Side-chain swaps in a nanobody against a TonB family protein

The target is the TonB family C-terminal domain-containing protein from Hymenobacter arizonensis.

Target sequence: MPQRSDGGGKGVDTKKVYDIVELMPALPNGNGGQAISTAIQQALVLPNGEKAEGRAQVEFVVDRKGRVRDVKVLQAPSPGVGKALLAAVAKLPHFTPGMQNGETTNVRIRPFVLLAPPR

Starting nanobody, numbered sequentially along the chain: QVQLQESGGGLVQAGSSLRLACAATGSTSNIVNMGWYRQAPGKQRGMVAIITSDGTTYYADSVKGRFTISRDNAKNTVYLQMNSLKPEDTATYYCHADVSYGDYWYYGADEYWGQGTQVTVSS

Structure prediction before any mutation:
């Protein structure tokens, strides 16, 4: 289940990874979460002859500097597509980090990616 | 929580058309994606078509050009128009939805499935 920040007047725990904060991480040119999913789809490169159809989901942390770490594939149509998703996430630009009480936070997000054959 | 109700399945001859519908009820404001999957006996469940909340559509290669997914946003209902049906399309068709935990779909989502509707295409 998602872990929420405690809020309040105290500072953020800089080592903690939050699931929900006041301002969620975003891509620099993003329109919220759809931009994240689209960026992953656009960066996806499948091996020659491999097809992917269906739903995939990845999980990663956007750290306090907007960098991606701790990438996991939660669901993919195949192990090969999973490996391609890991590579695609590694290509993402730095995020605007999540913010709580005016401070940057580590935030875990779980975007899903919808896959269809070329054309 | 979301409930999905499929309708429109049946037995038809090859070359015929069918239209499936899936109505979503309950806490529907956070539905991000809706779509159809199918499973034939002895096979894994596979994607047929998905439509996102912004209207973008995705199709399996095996149905592209024959099936069309569409959405009625006011009714939270998606439709699958299945034309030029083949015996290979015989399967139980399941409605599926991704429903975000909160206001941000990339925060996480739960999957919901309908009970399935049978489509049988005879030669």
């Amino acid at each position: 289940m998602p872990q929420r920040s405690d809020g309040g007047g105290k500072g953020v725990d800089t080592k903690k990874v939050y699931d929900i904060v006041e301002l969620m991480p975003a891509l620099p040119n993003g329109n919220g979460g759809q931009a994240i999913s689209t960026a992953i789809q656009q960066a996806l490169v499948l091996p020659n002859g491999e097809k992917a159809e269906g739903r995939a989901q990845v999980e990663f942390v956007v750290d306090r500097k907007g960098r991606v770490r701790d990438v996991k594939v939660l669901q993919a149509p195949s192990p090969g597509v999973g490996k391609a998703l890991l590579a695609a996430v590694a290509k993402l630009p730095h995020f605007t980090p999540g913010m709580q009480n005016g401070e940057t936070t580590n935030v875990r997000i779980r975007p899903f990616v919808l896959l269809a054959p070329p054309r | 929580q979301v409930q999905l109700q499929e309708s429109g399945g049946g037995l038809v001859q090859a070359g015929s058309s069918l239209r499936l519908a899936c109505a979503a009820t309950g806490s529907t404001s956070n539905i991000v994606n809706m779509g159809w999957y199918r499973q034939a006996p002895g096979k894994q469940r596979g994607m047929v078509a998905i439509i996102t909340s912004d209207g973008t559509t995705y199709y399996a290669d095996s149905v592209k050009g024959r099936f069309t997914i569409s959405r009625d946003n006011a009714k939270n209902t998606v439709y699958l128009q299945m034309n030029s049906l083949k015996p290979e399309d015989t399967a139980t068709y399941y409605c599926h939805a991704d429903v975000s935990y909160g206001d941000y779909w990339y925060y996480g989502a739960d999957e919901y499935w309908g009970q399935g509707t049978q489509v049988t295409v005879s030669s």

All structures and outcomes here are computed predictions, not measurements, and real binding may differ.

The first design is N33L+Y104G. Binder Asn33 in CDR1 grazes target Phe112 and Leu114, while Tyr104 in CDR3 rests on target Met24. The predicted effect on binding is negative, so the starting nanobody remains the running best. No reliable bound arrangement emerges. Glycine removes a ring and adds flexibility, which may loosen CDR3, but either swap could be responsible.

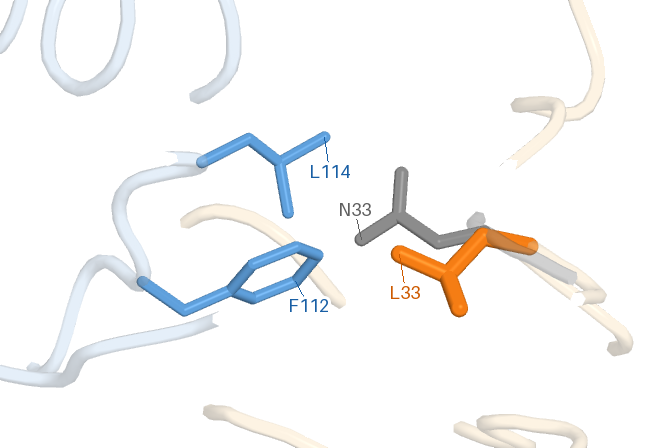
N33L beside target Phe112 and Leu114, with the old side chain gray, the new one orange and target residues blue. Throughout, dashed lines are the polar contacts of just the one model drawn; only those that persist from model to model count as bonds in the text.

In D54H+Y106E, CDR2 Asp54 starts out brushing target Gln34, and CDR3 Tyr106 lies against target Met24, Gly32, Gly33 and Ile36. Once these swaps are made, the binder is expected to grip far more loosely than the running best. Its placement becomes uncertain, plausibly because a charged glutamate suits that largely nonpolar patch poorly.

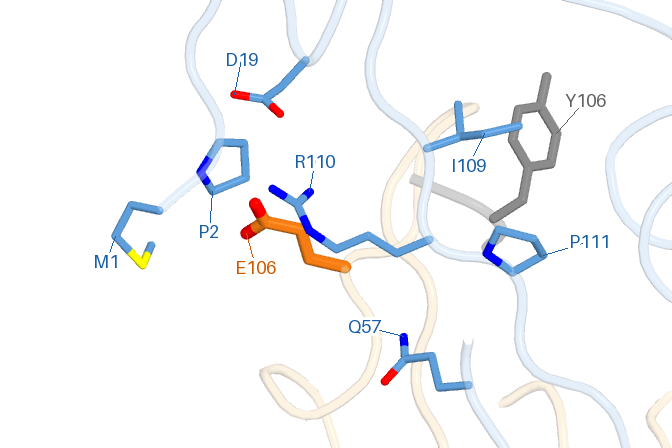
Y106E overlaid on the earlier pose, with target residues including Asp19, Ile109 and Arg110.

Y58F+D98G+Y106L changes Tyr106 again, along with CDR2 Tyr58, which covers target Leu114 and Ala116, and CDR3 Asp98, which forms a salt bridge with target Arg55. The predicted outcome is a large loss of binding, with no dependable pose. Removing a charge pair and an aromatic ring together probably costs too much.

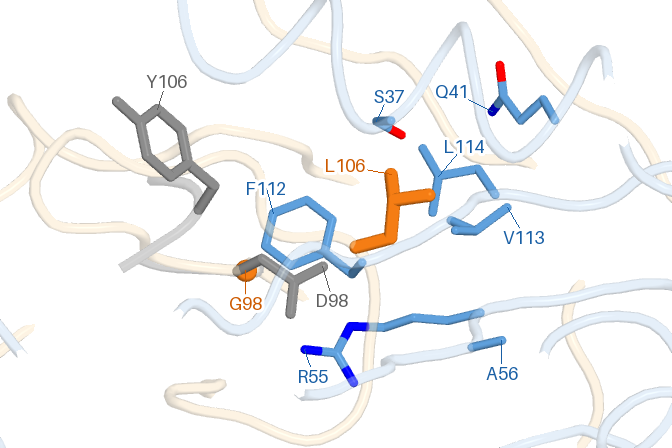
Y106L and D98G overlaid on the earlier pose, with target residues including Ser37, Arg55 and Phe112.

Y101F removes the hydroxyl from a CDR3 tyrosine that sits against target Pro2. The modelled interface is likely better, and this design becomes the running best. Phe101 has no steady target contact. Binder Asp61 gains packing against target Lys51, and binder Tyr104 settles against target Phe112 as binder Val32 eases off it. These contacts do not clearly explain the gain.

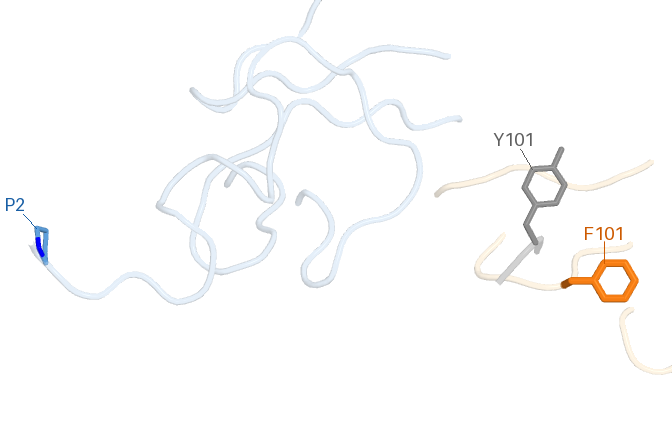
Y101F beside target Pro2.

W105L+E111Y alters CDR3, where Trp105 spans target Gly33, Gln34, Ser37 and Phe112, and Glu111 makes a salt bridge with target Arg55. The computed effect on binding is strongly negative, and the binder cannot be placed with confidence. The loss of the broad ring, the charge or both may be the cause.

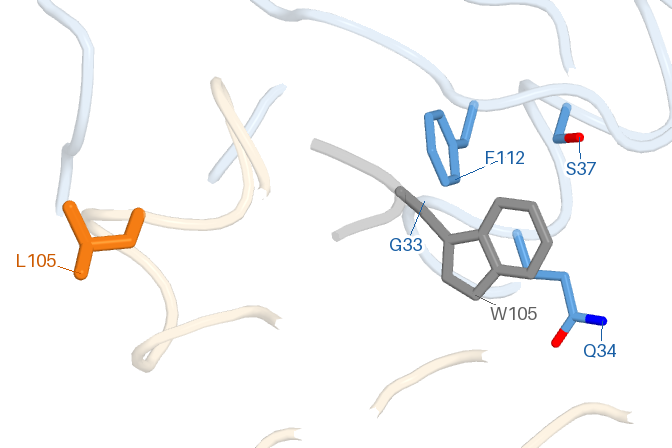
W105L overlaid on the earlier pose, near target Gly33, Gln34, Ser37 and Phe112.

W105H+Y106H+G108F also replaces Trp105. Its neighbour Tyr106 fills the target patch around Met24, Ile36 and Ile109, hydrogen bonding to the target backbone at Pro25, Gly33 and Arg110, while binder Gly108 only skims target Gln57 and Arg110. With these swaps, the binder is predicted to grip more tightly, and all three carry forward.

His105 lightly touches target Gly33 and Gln34, His106 lies against them, and Phe108 meets target Pro2, Ile20 and Arg110. Binder Phe101 and Tyr104 also reach Ile20, with Tyr104 trading target Phe112 for Met24. Binder Tyr107 leaves Ile20 and takes over the patch that Tyr106 held. The loop seems to rearrange so that a tyrosine stays in that patch while other rings gather around Ile20, though no single swap can take the credit.

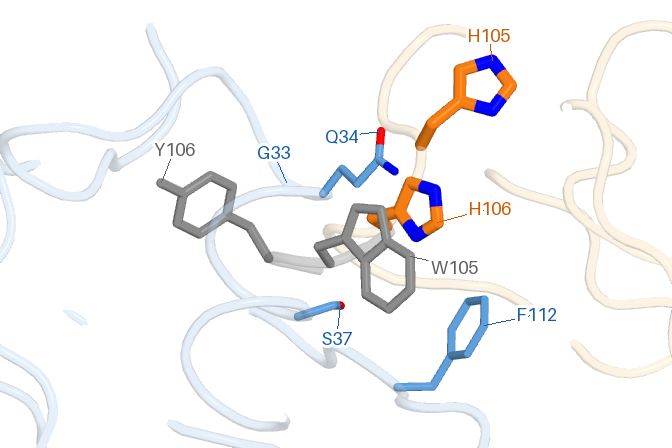
Y106H and W105H near target Gly33, Gln34, Ser37 and Phe112, with the old binder overlaid on the new pose.

D98E+H106Y+Y107F lengthens binder Asp98, which contacts target Arg55 and Phe112, replaces His106 beside target Gly33 and Gln34, and removes the hydroxyl of Tyr107, which bonds to the backbone of target Pro25. The expected outcome is a large loss of binding. No trustworthy pose results, so the missing hydrogen bond is only one candidate, alongside crowding from the two larger side chains.

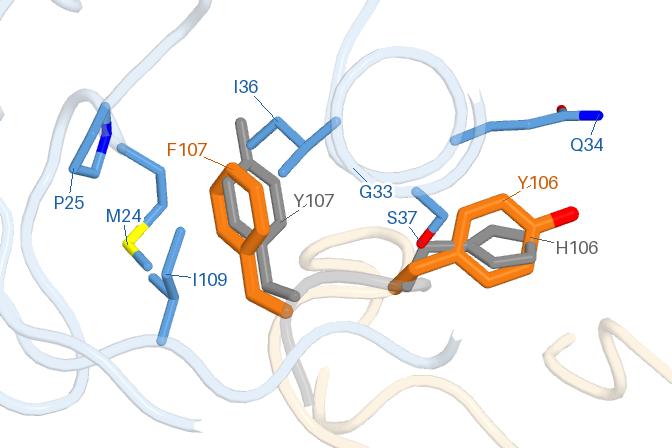
Y107F and H106Y with target residues including Met24, Pro25, Gln34 and Ile36.

N33Y acts alone on the CDR1 asparagine at the edge of target Phe112 and Leu114. The predicted interface is likely far worse than that of the running best, and no clear pose forms. Despite its light contact, Asn33 may occupy a spot with strict demands on size and polarity.

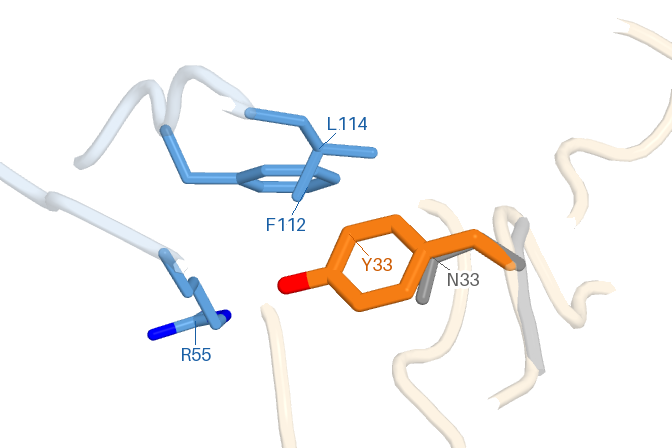
N33Y overlaid on the earlier pose, near target Arg55, Phe112 and Leu114.

I50L+Y58H changes two CDR2 residues that lean on target Leu114, with Tyr58 also covering target Ala116. The predicted effect on binding is strongly negative. Leu50 keeps its contact, but His58 leaves Leu114 and hardly reaches Ala116. Binder Lys64 loses a hydrogen bond to the backbone of target Pro117, while binder His106 gains one to target Gln34. The smaller, more polar ring at 58 probably covers this nonpolar stretch less well.

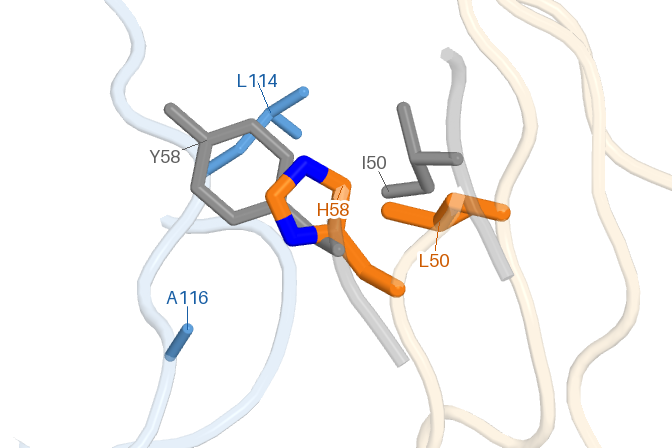
Y58H and I50L beside target Leu114 and Ala116.

F101Y restores the hydroxyl to binder Phe101, which now rests on target Pro2 and Ile20. Once it is made, the binder is expected to grip about as tightly as the running best, which keeps Phe101. Tyr101 holds both contacts and adds target Met1. In the rearranged loop, the hydroxyl seems to matter little.

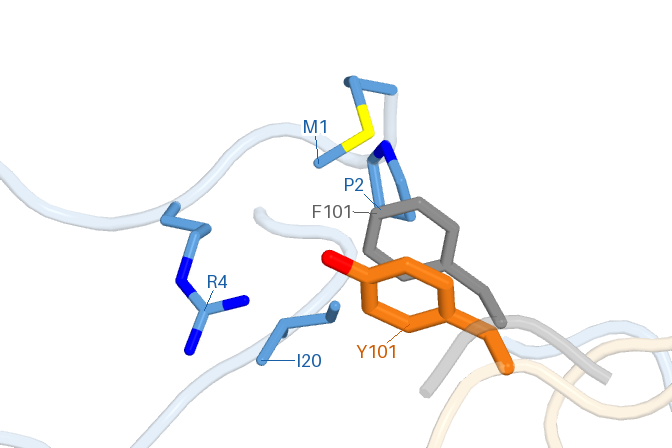
F101Y with target Met1, Pro2, Arg4 and Ile20.

D98E+A109V enlarges two CDR3 residues that touch target Phe112, with Asp98 also pairing with target Arg55. The computed outcome is a large loss of binding, without a credible pose. Glutamate keeps the charge and valine stays nonpolar, which suggests that space is tight at one or both positions.

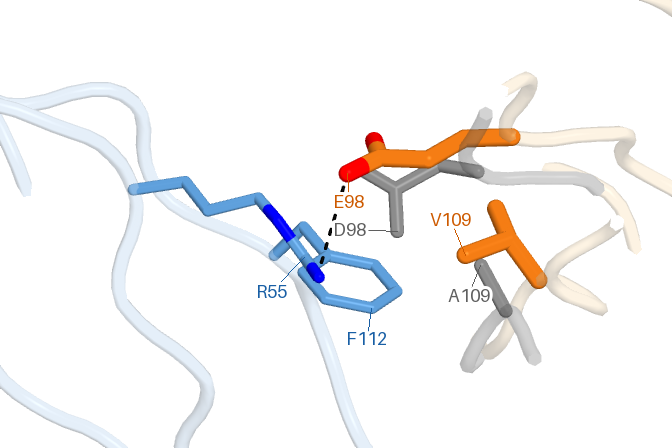
D98E and A109V beside target Arg55 and Phe112.

N33S+Y104R shortens binder Asn33, near target Phe112 and Leu114, and replaces binder Tyr104, which lies on target Ile20 and Met24. The modelled interface is likely worse than that of the running best. Ser33 grazes only Phe112. Arg104 keeps Met24 and bonds to the backbone of target Val21, but gives up Ile20. The new hydrogen bond may not repay the lost packing.

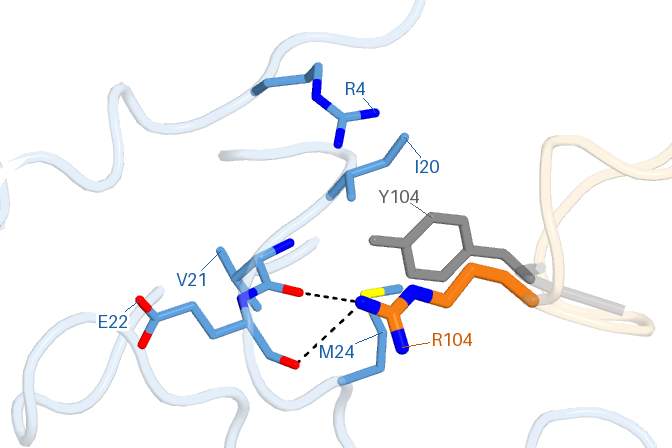
Y104R with target residues including Ile20, Val21 and Met24.

Y58E+Y59K puts charges into CDR2, where Tyr58 covers target Leu114 and Ala116, and Tyr59 skims target Ala116 and Pro117. The expected effect on binding is negative. Glu58 retains only Ala116, Lys59 just reaches Pro117, and binder Lys64 loses its bond to the Pro117 backbone. As with histidine at 58, uncovering Leu114 is a plausible cause.

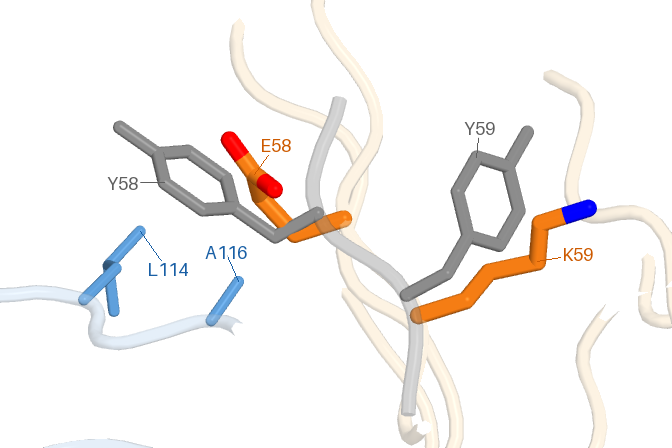
Y58E and Y59K near target Leu114 and Ala116.

Y59M changes only binder Tyr59, on the fringe of target Ala116 and Pro117. With this swap, the binder is predicted to hold about as tightly as the running best, which stays unchanged. Met59 makes the same faint contacts, so the ring appears dispensable. Binder His106 gains a hydrogen bond to target Ser37, while binder Lys64 loses its bond to Pro117.

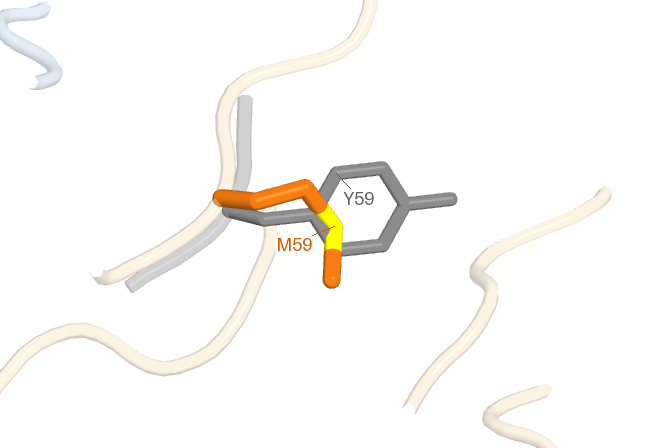
Y59M, with no target residue close enough to be drawn.

In V32I+E111Q, CDR1 Val32 starts out barely reaching target Phe112, and CDR3 Glu111 has its salt bridge with target Arg55. The predicted outcome is a gain in binding, making this the running best. Ile32 now presses against Phe112. Gln111 gives up the salt bridge but stays against Arg55 and hydrogen bonds to target Gln75. The gain could come from the longer nonpolar reach, the new polar partner or both.

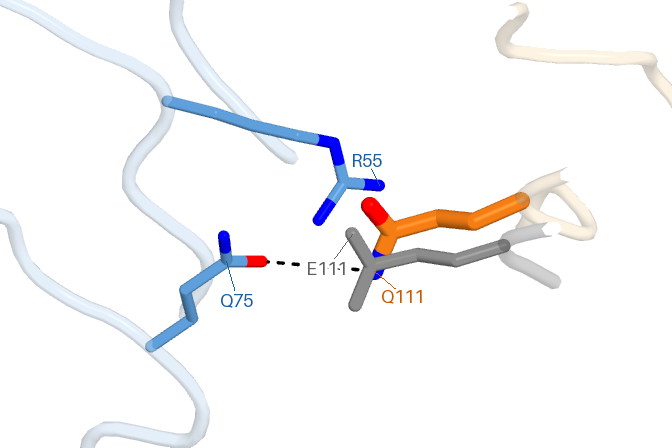
E111Q beside target Arg55 and Gln75.

Y58N+F108L removes two binder rings, Tyr58 on target Leu114 and Ala116, and Phe108 on target Pro2 and Ile20. The computed interface is likely far worse than that of the running best, and the pose is unresolved. Smaller side chains probably leave one or both nonpolar surfaces poorly covered.

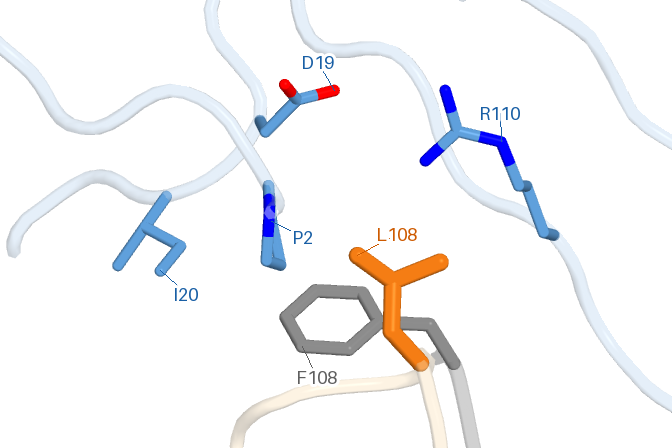
F108L with target Pro2, Asp19, Ile20 and Arg110.

Y107T replaces the CDR3 tyrosine nestled among target Met24, Pro25, Gly32, Gly33, Ile36 and Ile109. The predicted effect on binding is strongly negative. Thr107 keeps the backbone bond with target Arg110 and touches target Gly33, Ile36 and Pro111, but loses the rest of the patch and the Pro25 hydrogen bond. Binder His106 also loses packing, and binder Lys64 sits near the like charge of target Arg119. Threonine appears too short to fill the site.

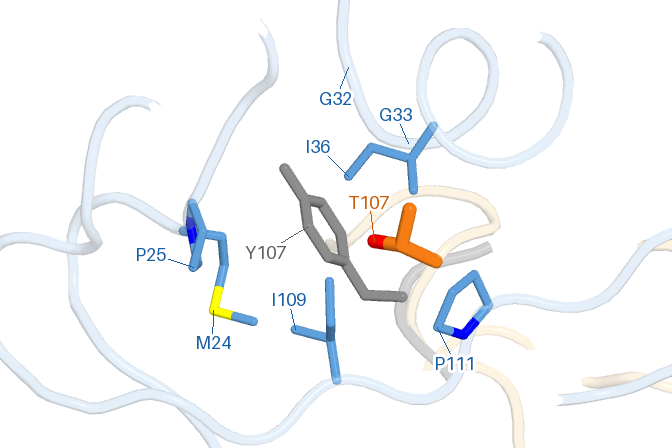
Y107T with target residues including Met24, Pro25, Ile36 and Ile109.

N33D+Y107N replaces the same tyrosine and puts a charge on binder Asn33, which now lies against target Leu114. Once both swaps are made, the binder is expected to grip far more loosely than the running best. No reliable pose is found. A short polar residue at 107 and an acid beside a leucine could each contribute.

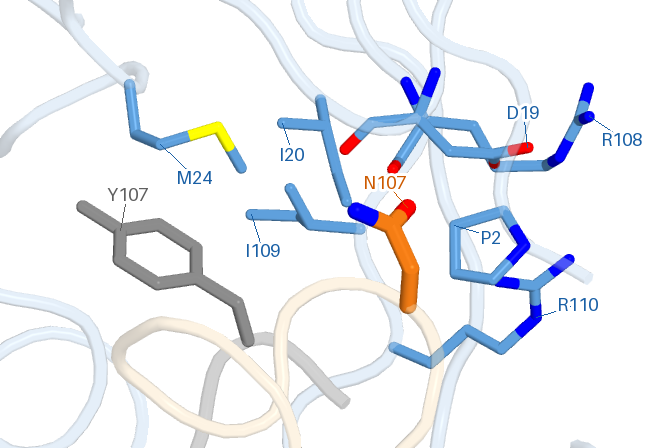
Y107N overlaid on the earlier pose, with target residues including Ile20, Met24 and Ile109.

The best design overall carries V32I+Y101F+W105H+Y106H+G108F+E111Q. It is predicted to bind far better than the starting nanobody, with a confidently modelled interface.

Final sequence: QVQLQESGGGLVQAGSSLRLACAATGSTSNIINMGWYRQAPGKQRGMVAIITSDGTTYYADSVKGRFTISRDNAKNTVYLQMNSLKPEDTATYYCHADVSFGDYHHYFADQYWGQGTQVTVSS

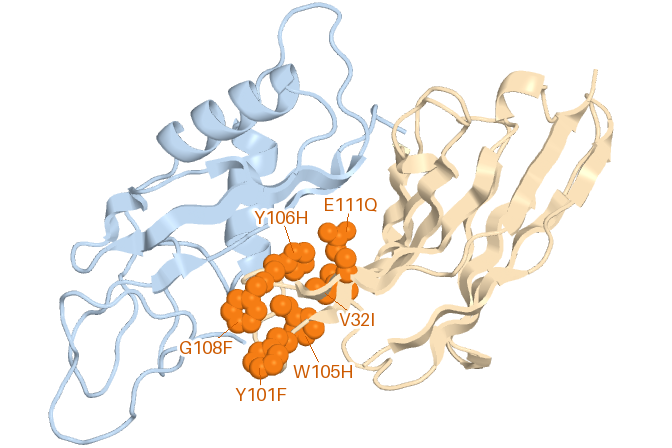
The whole final complex, with the target pale blue, the binder pale orange and side chains that differ from the start as orange spheres.

The predictions favor a CDR3 tyrosine in the target patch around Met24, Ile36 and Ile109, within hydrogen bonding reach of the Pro25 backbone. Binder Tyr106 plays this role at first and Tyr107 later, so the site seems to matter more than the sequence position. They also favor aromatic rings at binder 101, 104 and 108 around target Pro2, Ile20 and Met24, with either phenylalanine or tyrosine serving at 101 in the rearranged loop. Histidines at 105 and 106 are compatible with that arrangement.

Along target Phe112, Leu114 and Ala116, the favored binder offers nonpolar packing from Ile32, Ile50, Tyr58 and a small Ala109, and keeps Asn33. Binder Asp98 pairs with target Arg55 and framework Asp61 with target Lys51, while binder 111 can be a neutral glutamine and 59 tolerates methionine.

The clearest things to avoid, each seen in a lone swap, are a short side chain at binder 107 and a bulky ring at 33. Designs that put small or charged residues at 58, strip the rings from 104 or 108, or enlarge 98 or 109 are also predicted to bind worse, though that evidence comes only from combined swaps.